# Shaping a nanobody against ubiquitin-related modifier 1

The target, ubiquitin-related modifier 1 homolog: MNSELEITLNFSGGAELLFGKIKLHTVKLPSQETWCMKKLLVWIKENLLKERPELFLQGGTVRPGILVLVNNADWELVGQLDYNLQNKDEIVFISTLHGG

The starting nanobody: EVQLVESGGGLVQAGDSLRLSCTASGRTSSIALSAWFRQAPGKEREFVSVINWDGGGTDYADSVRGRFSISADSAKNTVYLQMNSLKPEDTAVYYCAVFTVYYDDYGDPASSKLHWGQGTQVTVSS

Co-folded model of the target and the binder:
């Protein structure tokens, strides 16, 4: 009856440091709701982010300087915050901000 | 604005190597990373490799890891993709991309954008 969306999240370029140094996360989201990228970002902050949320999110979106890929495509091509998640989506976040 | 020119594509046999180049011009001081993407016939454009200009950190799509190597020459504003052990599945238009980050007067990142080159064709025959 109920199904879940299964999403793969990959953090690299230093972004993984905000997530306990774990790059790859497989997450399951309740499918009874529509999940857009904006809602996913809130969920990531509340459920996965370990520290320094200001280095990941700014103004309701990813911090400038983080490259976002959705199924190997730049998220600008698929609607950025308005992209509706599909089962088995792969989302990649690559930070460019200082290697520290 | 940033302008990108790719070169080095061509027709090769399976098992051969090619080296792609991408030279950036214009407002290059804002470039934070460079990347290669590719688009095979009938498929979506996909990520291949990325290099961070700060410290040279790199990453690769699983399909090319161990065979492709990305590098950069900051003096020439040029990024390279060394493609070894090429397979017919690597046939695609390869696009250079650069990710620019603009900082405000307080030193905080204020905006960022991915810029694309025109693409160069790589064809690998069996």

The target site centres on hydrophobic strand residues Ile66, Leu67, Leu69 and Ile94, bordered by loops carrying Arg63 to Gly65, Asn72 to Asp74, Thr96 and Leu97.

Each step mutates the parent, the best nanobody so far. Numbering is sequential along each chain, not an antibody scheme. Nothing here is measured in a lab: structures and outcomes alike are computed.

## The CDRs around target Gly65 and Leu67

Step 1. What follows from aspartate 54 to phenylalanine, valine 101 to threonine and serine 111 to asparagine? Val101 rests on target Gly65; the others graze target His98 and Pro64.

Prediction: The modelled interface deteriorates sharply. Thr101 only skims the target and the others gain nothing, so looser packing may contribute.

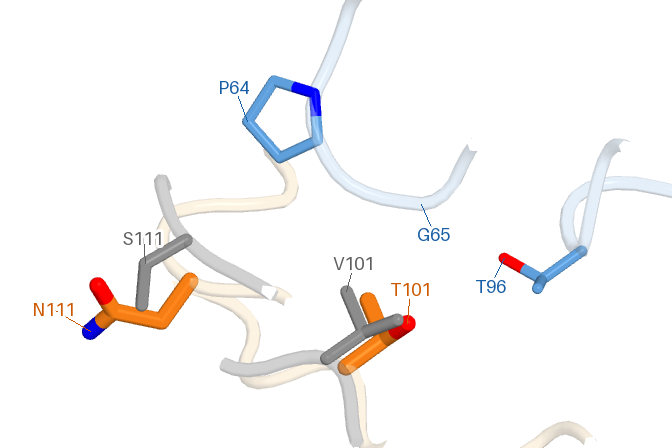
Valine 101 to threonine and serine 111 to asparagine near target Pro64 and Gly65, with old side chains gray, new ones orange and target residues blue. In every panel, a dashed line is a polar contact in that particular model; only those that persist from model to model count as bonds in the text.

Step 2. What about leucine 33 to glutamine, aspartate 59 to arginine and serine 111 to aspartate? Leu33 lies against target Leu67 and Thr96; the others brush target Ser12 and Pro64.

Prediction: A large predicted loss. The nanobody cannot be placed reliably, leaving the cause open.

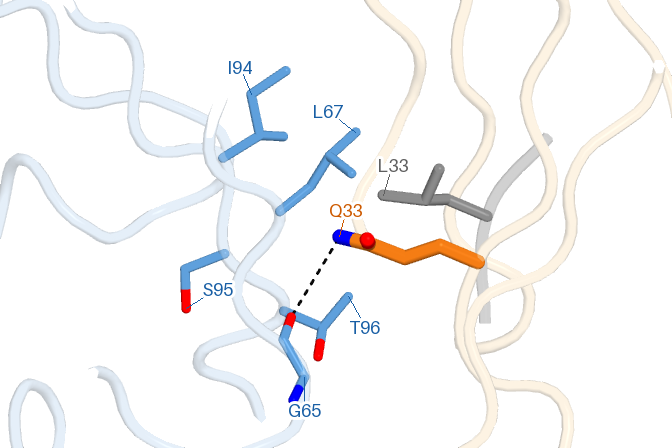
Leucine 33 to glutamine near target Leu67 and Thr96.

Step 3. What does phenylalanine 99 to arginine do? The ring covers target Gly65, Ile66, Leu67 and Thr96.

Prediction: Binding is predicted to weaken greatly, with no dependable pose. A charge probably fits poorly on this largely nonpolar patch.

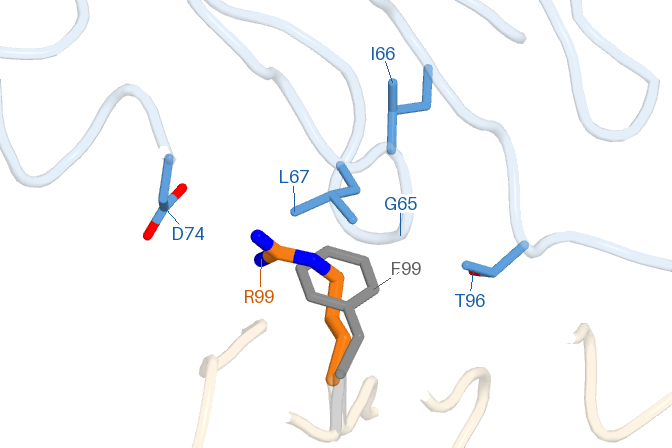
Phenylalanine 99 to arginine, overlaid on the parent's pose, near target Ile66 and Leu67.

Step 4. How about alanine 32 to threonine, phenylalanine 99 to histidine and alanine 110 to isoleucine? Phe99 covers that patch, Ala32 meets target Thr96, and Ala110 grazes target Pro64.

Prediction: The modelled interaction gets weaker. The pose shifts, and His99 keeps target Gly65 and Ile66 but loses Leu67 and Thr96. Its smaller, more polar ring may be partly responsible.

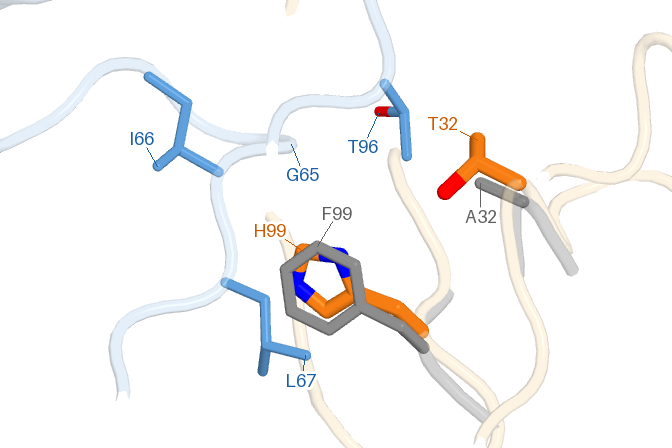
Phenylalanine 99 to histidine and alanine 32 to threonine near target Leu67 and Thr96.

Step 5. What comes of leucine 33 to glycine? The leucine contacts target Leu67 and Thr96.

Prediction: This is expected to reduce affinity. Gly33 scarcely reaches the target, and new packing elsewhere, on target Ile94 and Leu97, apparently cannot replace the side chain.

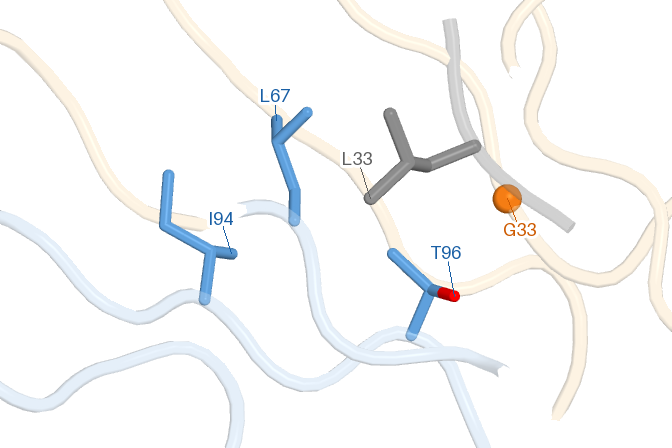
Leucine 33 to glycine near target Leu67, Ile94 and Thr96.

## CDR2 and the target's C-terminal stretch

Step 6. What happens with valine 50 to threonine, aspartate 59 to asparagine and tyrosine 103 to leucine? They lightly touch target Ile94, Ser12 and Leu97, respectively.

Prediction: The modelled interface improves, and this becomes the parent. Thr50 and Asn59 pack against target Ile94, Asn59 hydrogen-bonds to target Ser12, and binder Asn52 bonds to the target's Ser95 backbone. Leu103 makes no lasting contact. A closer CDR2 fit seems likely, though no mutation is isolated.

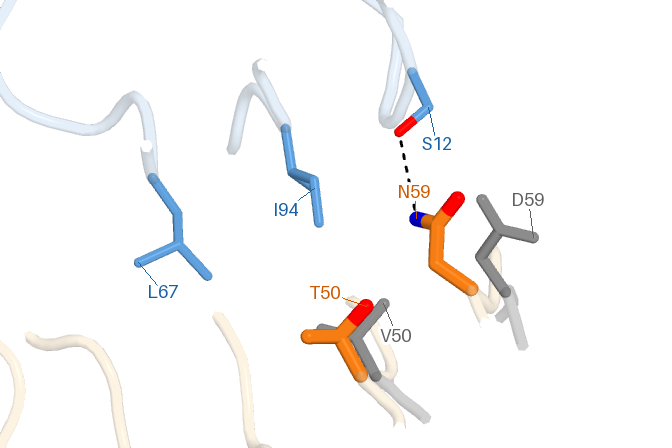
Aspartate 59 to asparagine and valine 50 to threonine near target Ser12 and Ile94.

Step 7. What does aspartate 54 to alanine do? The aspartate grazes target His98.

Prediction: The modelled interface is essentially unchanged, and the parent stays. Ala54 makes the same faint contact, suggesting a peripheral position.

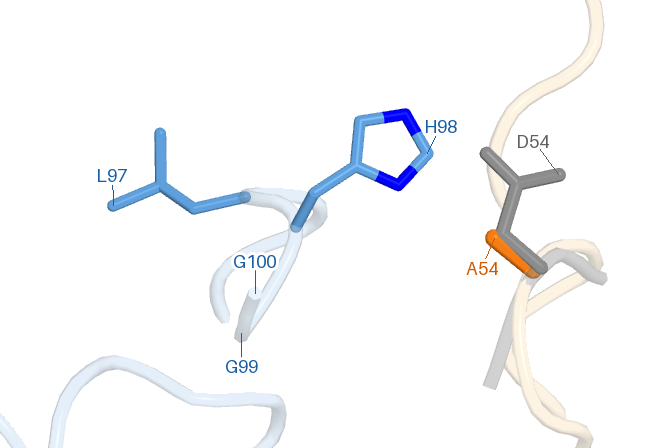
Aspartate 54 to alanine near target Leu97 and His98.

## CDR3 across the central patch

Step 8. What of phenylalanine 99 to asparagine, valine 101 to alanine and serine 112 to phenylalanine? All contact target Gly65, Ser112 by hydrogen-bonding to its backbone.

Prediction: Expected affinity falls steeply, and no reliable pose emerges. Lost packing and a lost hydrogen bond could both contribute.

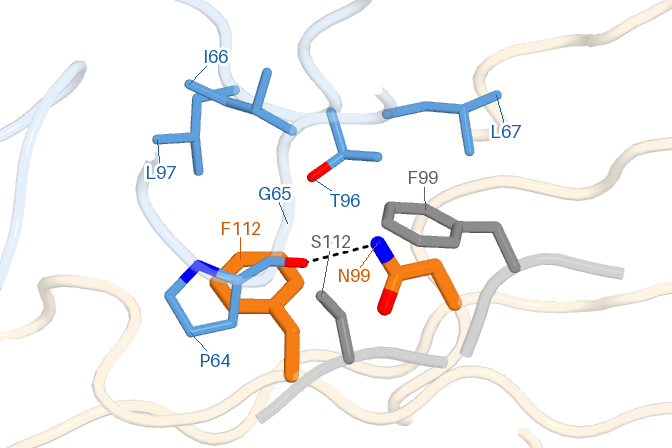
Phenylalanine 99 to asparagine and serine 112 to phenylalanine near target Pro64, Gly65 and Leu67.

Step 9. How do alanine 32 to serine, asparagine 59 to aspartate and phenylalanine 99 to arginine fare? The originals touch target Thr96, Ser12 and Ile94, and the central patch.

Prediction: The modelled interaction gets much weaker, with an uncertain pose. Judging from step 3, Arg99 could suffice.

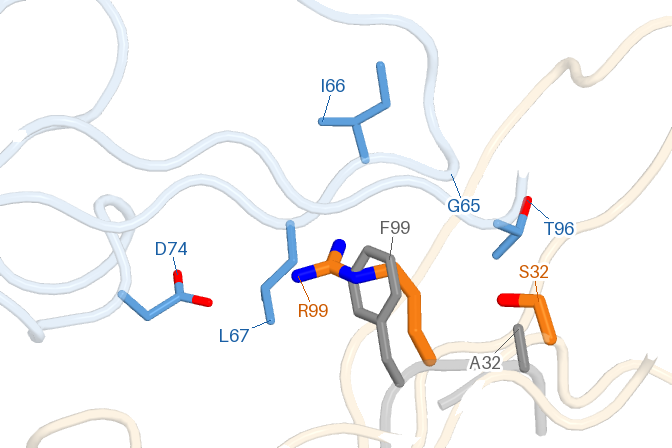
Phenylalanine 99 to arginine and alanine 32 to serine near target Leu67 and Thr96.

Step 10. What about leucine 114 to asparagine? The leucine sits against target Leu67 and Asp74.

Prediction: This is predicted to weaken binding greatly. Asn114 hydrogen-bonds to target Asp74 and Glu76 but leaves Leu67, and binder Ser112 loses its bond to target Gly65. The new polar contacts probably cannot repay the lost hydrophobic burial.

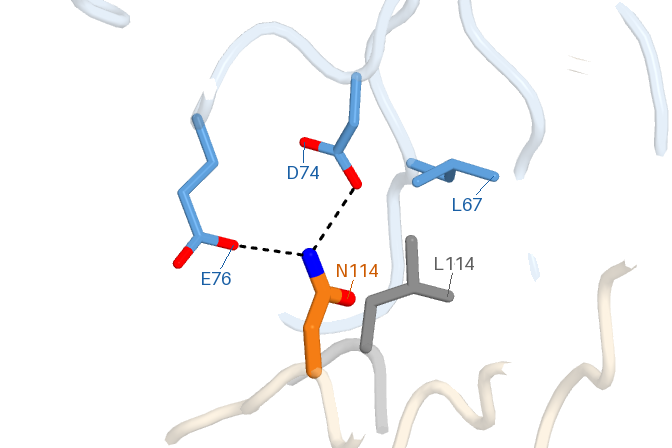
Leucine 114 to asparagine near target Leu67, Asp74 and Glu76.

Step 11. What follows from asparagine 59 to methionine, phenylalanine 99 to tyrosine and proline 109 to tryptophan? Asn59 meets target Ser12 and Ile94, Phe99 the central patch, and Pro109 target Arg63 and Pro64.

Prediction: The modelled interface deteriorates severely. Met59 adds target Val92, Tyr99 bonds to the target's Ile66 backbone, and Trp109 reaches target Gln58, Leu97 and His98. Yet binder positions 33, 99 and 114 all leave target Leu67, which may matter more.

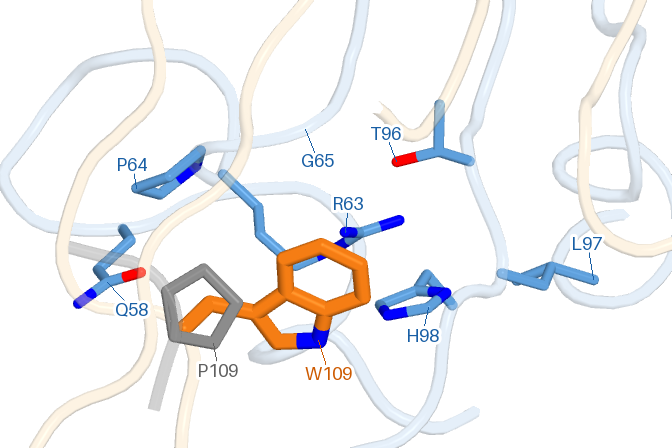
Proline 109 to tryptophan near target Gln58, Arg63 and Leu97.

Step 12. What comes of asparagine 52 to serine, phenylalanine 99 to arginine and leucine 103 to tyrosine? Asn52 bonds to target Ser95, Phe99 covers the central patch, and Leu103 has no stable partner.

Prediction: A large predicted loss, without a trustworthy pose. Arg99 is again the likeliest cause.

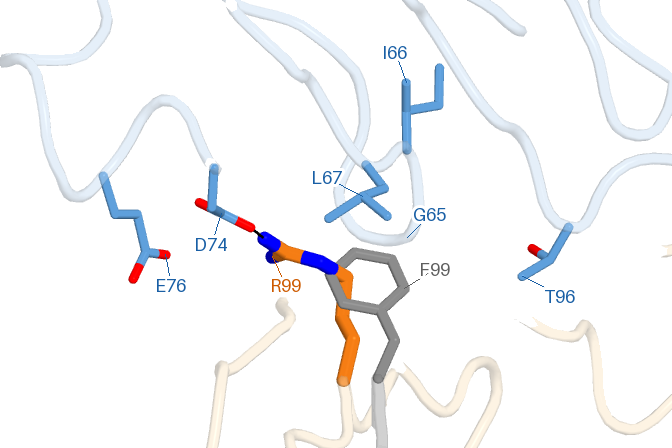
Phenylalanine 99 to arginine near target Ile66, Leu67 and Asp74.

## Around target Arg63, Leu97 and His98

Step 13. What does leucine 103 to arginine do? The leucine has no consistent target contact.

Prediction: This is expected to enhance affinity, and Arg103 joins the parent. It only brushes target Leu97, so its contacts do not explain the gain.

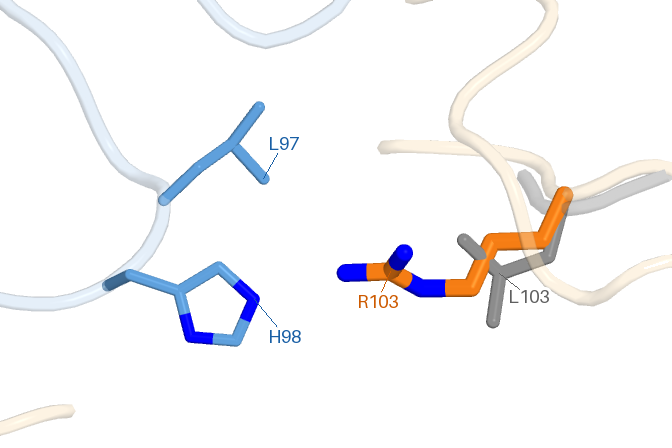
Leucine 103 to arginine near target Leu97 and His98.

Step 14. How about asparagine 52 to serine, glycine 55 to asparagine and proline 109 to aspartate? Asn52 bonds to target Ser95, Gly55 lacks a steady partner, and Pro109 now touches target Arg63, Pro64 and Leu97.

Prediction: The modelled interaction gets far weaker. Asp109 forms a salt bridge with target Arg63, but losing the target Ser95 and Leu97 contacts plausibly outweighs it.

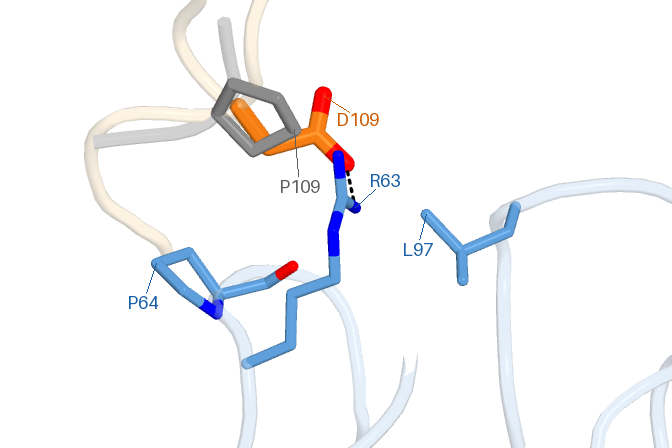
Proline 109 to aspartate near target Arg63, Pro64 and Leu97.

Step 15. What if asparagine 59, phenylalanine 99 and proline 109 all change to aspartate? They rest on target Ile94, the central patch and the Arg63 rim, respectively.

Prediction: Predicted binding drops sharply, and the pose is unresolved. Burying carboxylates at these packing sites is probably costly.

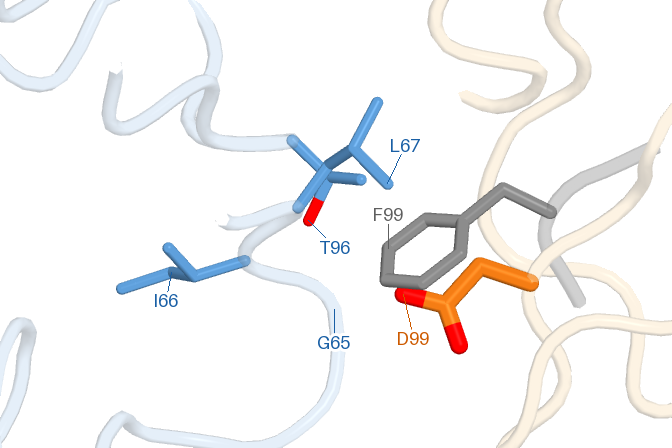
Phenylalanine 99 to aspartate near target Ile66 and Leu67.

Step 16. What happens with valine 101 to tyrosine? The valine lies against target Gly65.

Prediction: The modelled interface deteriorates. Tyr101 adds target Pro64 and hydrogen-bonds to target Arg63. However, binder Pro109 loses target Leu97 and binder Arg103 sits near target Arg63, suggesting crowding and charge repulsion.

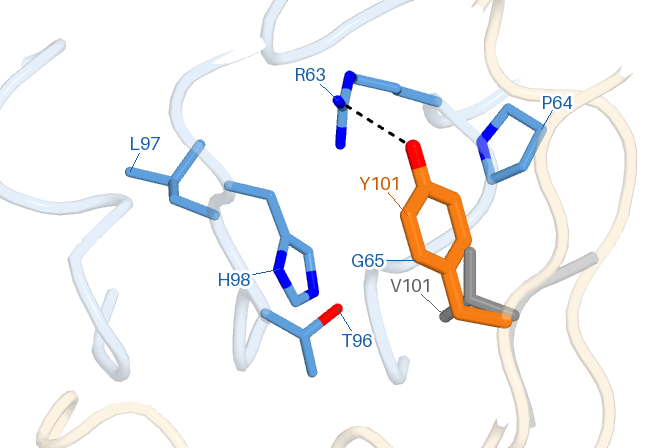
Valine 101 to tyrosine near target Arg63, Pro64 and Gly65.

Step 17. How does phenylalanine 99 to arginine fare in this parent? The ring still spans target Gly65 to Leu67 and Thr96.

Prediction: Affinity is expected to fall greatly, with no credible pose. The patch apparently still disfavors charge.

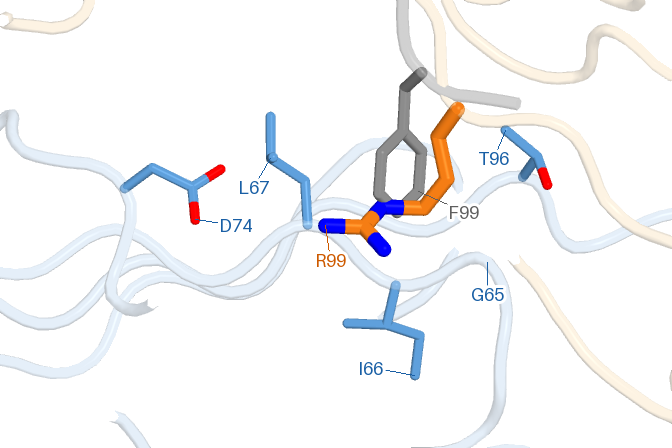
Phenylalanine 99 to arginine, overlaid on the parent's pose, near target Gly65 and Leu67.

Step 18. What about glycine 55 to alanine, glycine 57 to tyrosine and serine 111 to threonine? Neither glycine steadily contacts the target, and Ser111 skims target Pro64.

Prediction: A predicted loss. Ala55 and Tyr57 reach target His98, and Tyr57 also target Gly13, but binder Leu33 leaves target Leu67. The rim contacts may come at the centre's expense.

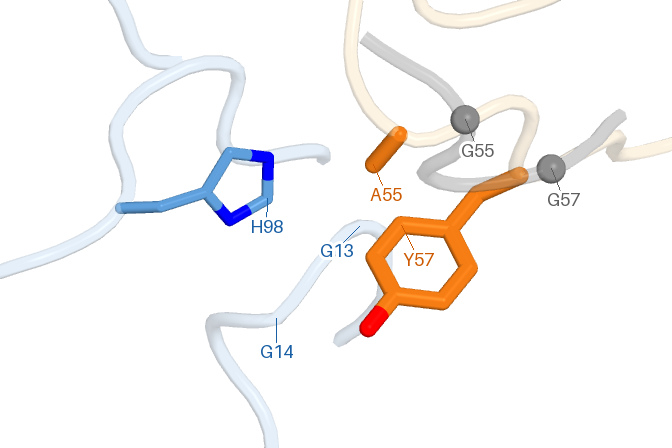
Glycine 57 to tyrosine and glycine 55 to alanine near target Gly13 and His98.

## The whole interface

The best design comes from step 13: EVQLVESGGGLVQAGDSLRLSCTASGRTSSIALSAWFRQAPGKEREFVSTINWDGGGTNYADSVRGRFSISADSAKNTVYLQMNSLKPEDTAVYYCAVFTVYRDDYGDPASSKLHWGQGTQVTVSS

It differs from the start at Thr50, Asn59 and Arg103. Its modelled interface is much improved, though predicted with only moderate confidence.

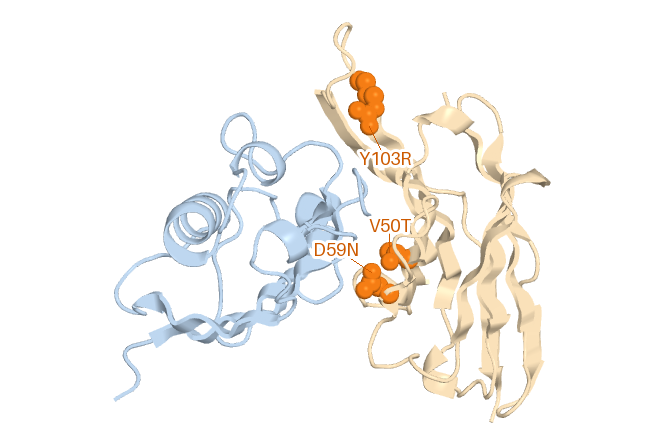
The final complex, with the target pale blue, the binder pale orange and side chains that differ from the start as orange spheres.

The predictions favor hydrophobic cover over target Leu67, from binder Phe99, Leu33 and Leu114. Nearby, they favor compact Val101 and Pro109, with Ser112 bonding to the target's Gly65 backbone. Framework Phe37 and Phe47, never mutated, cover target Leu69, and Phe47 pairs backbones with target Asn72.

At the edges, they favor neutral, polar Thr50 and Asn59 near target Ile94, tested only in combination, and arginine over leucine at binder position 103. They disfavor charge at position 99, glycine at 33, a polar residue such as asparagine at 114, and bulky additions that win rim contacts while loosening existing packing.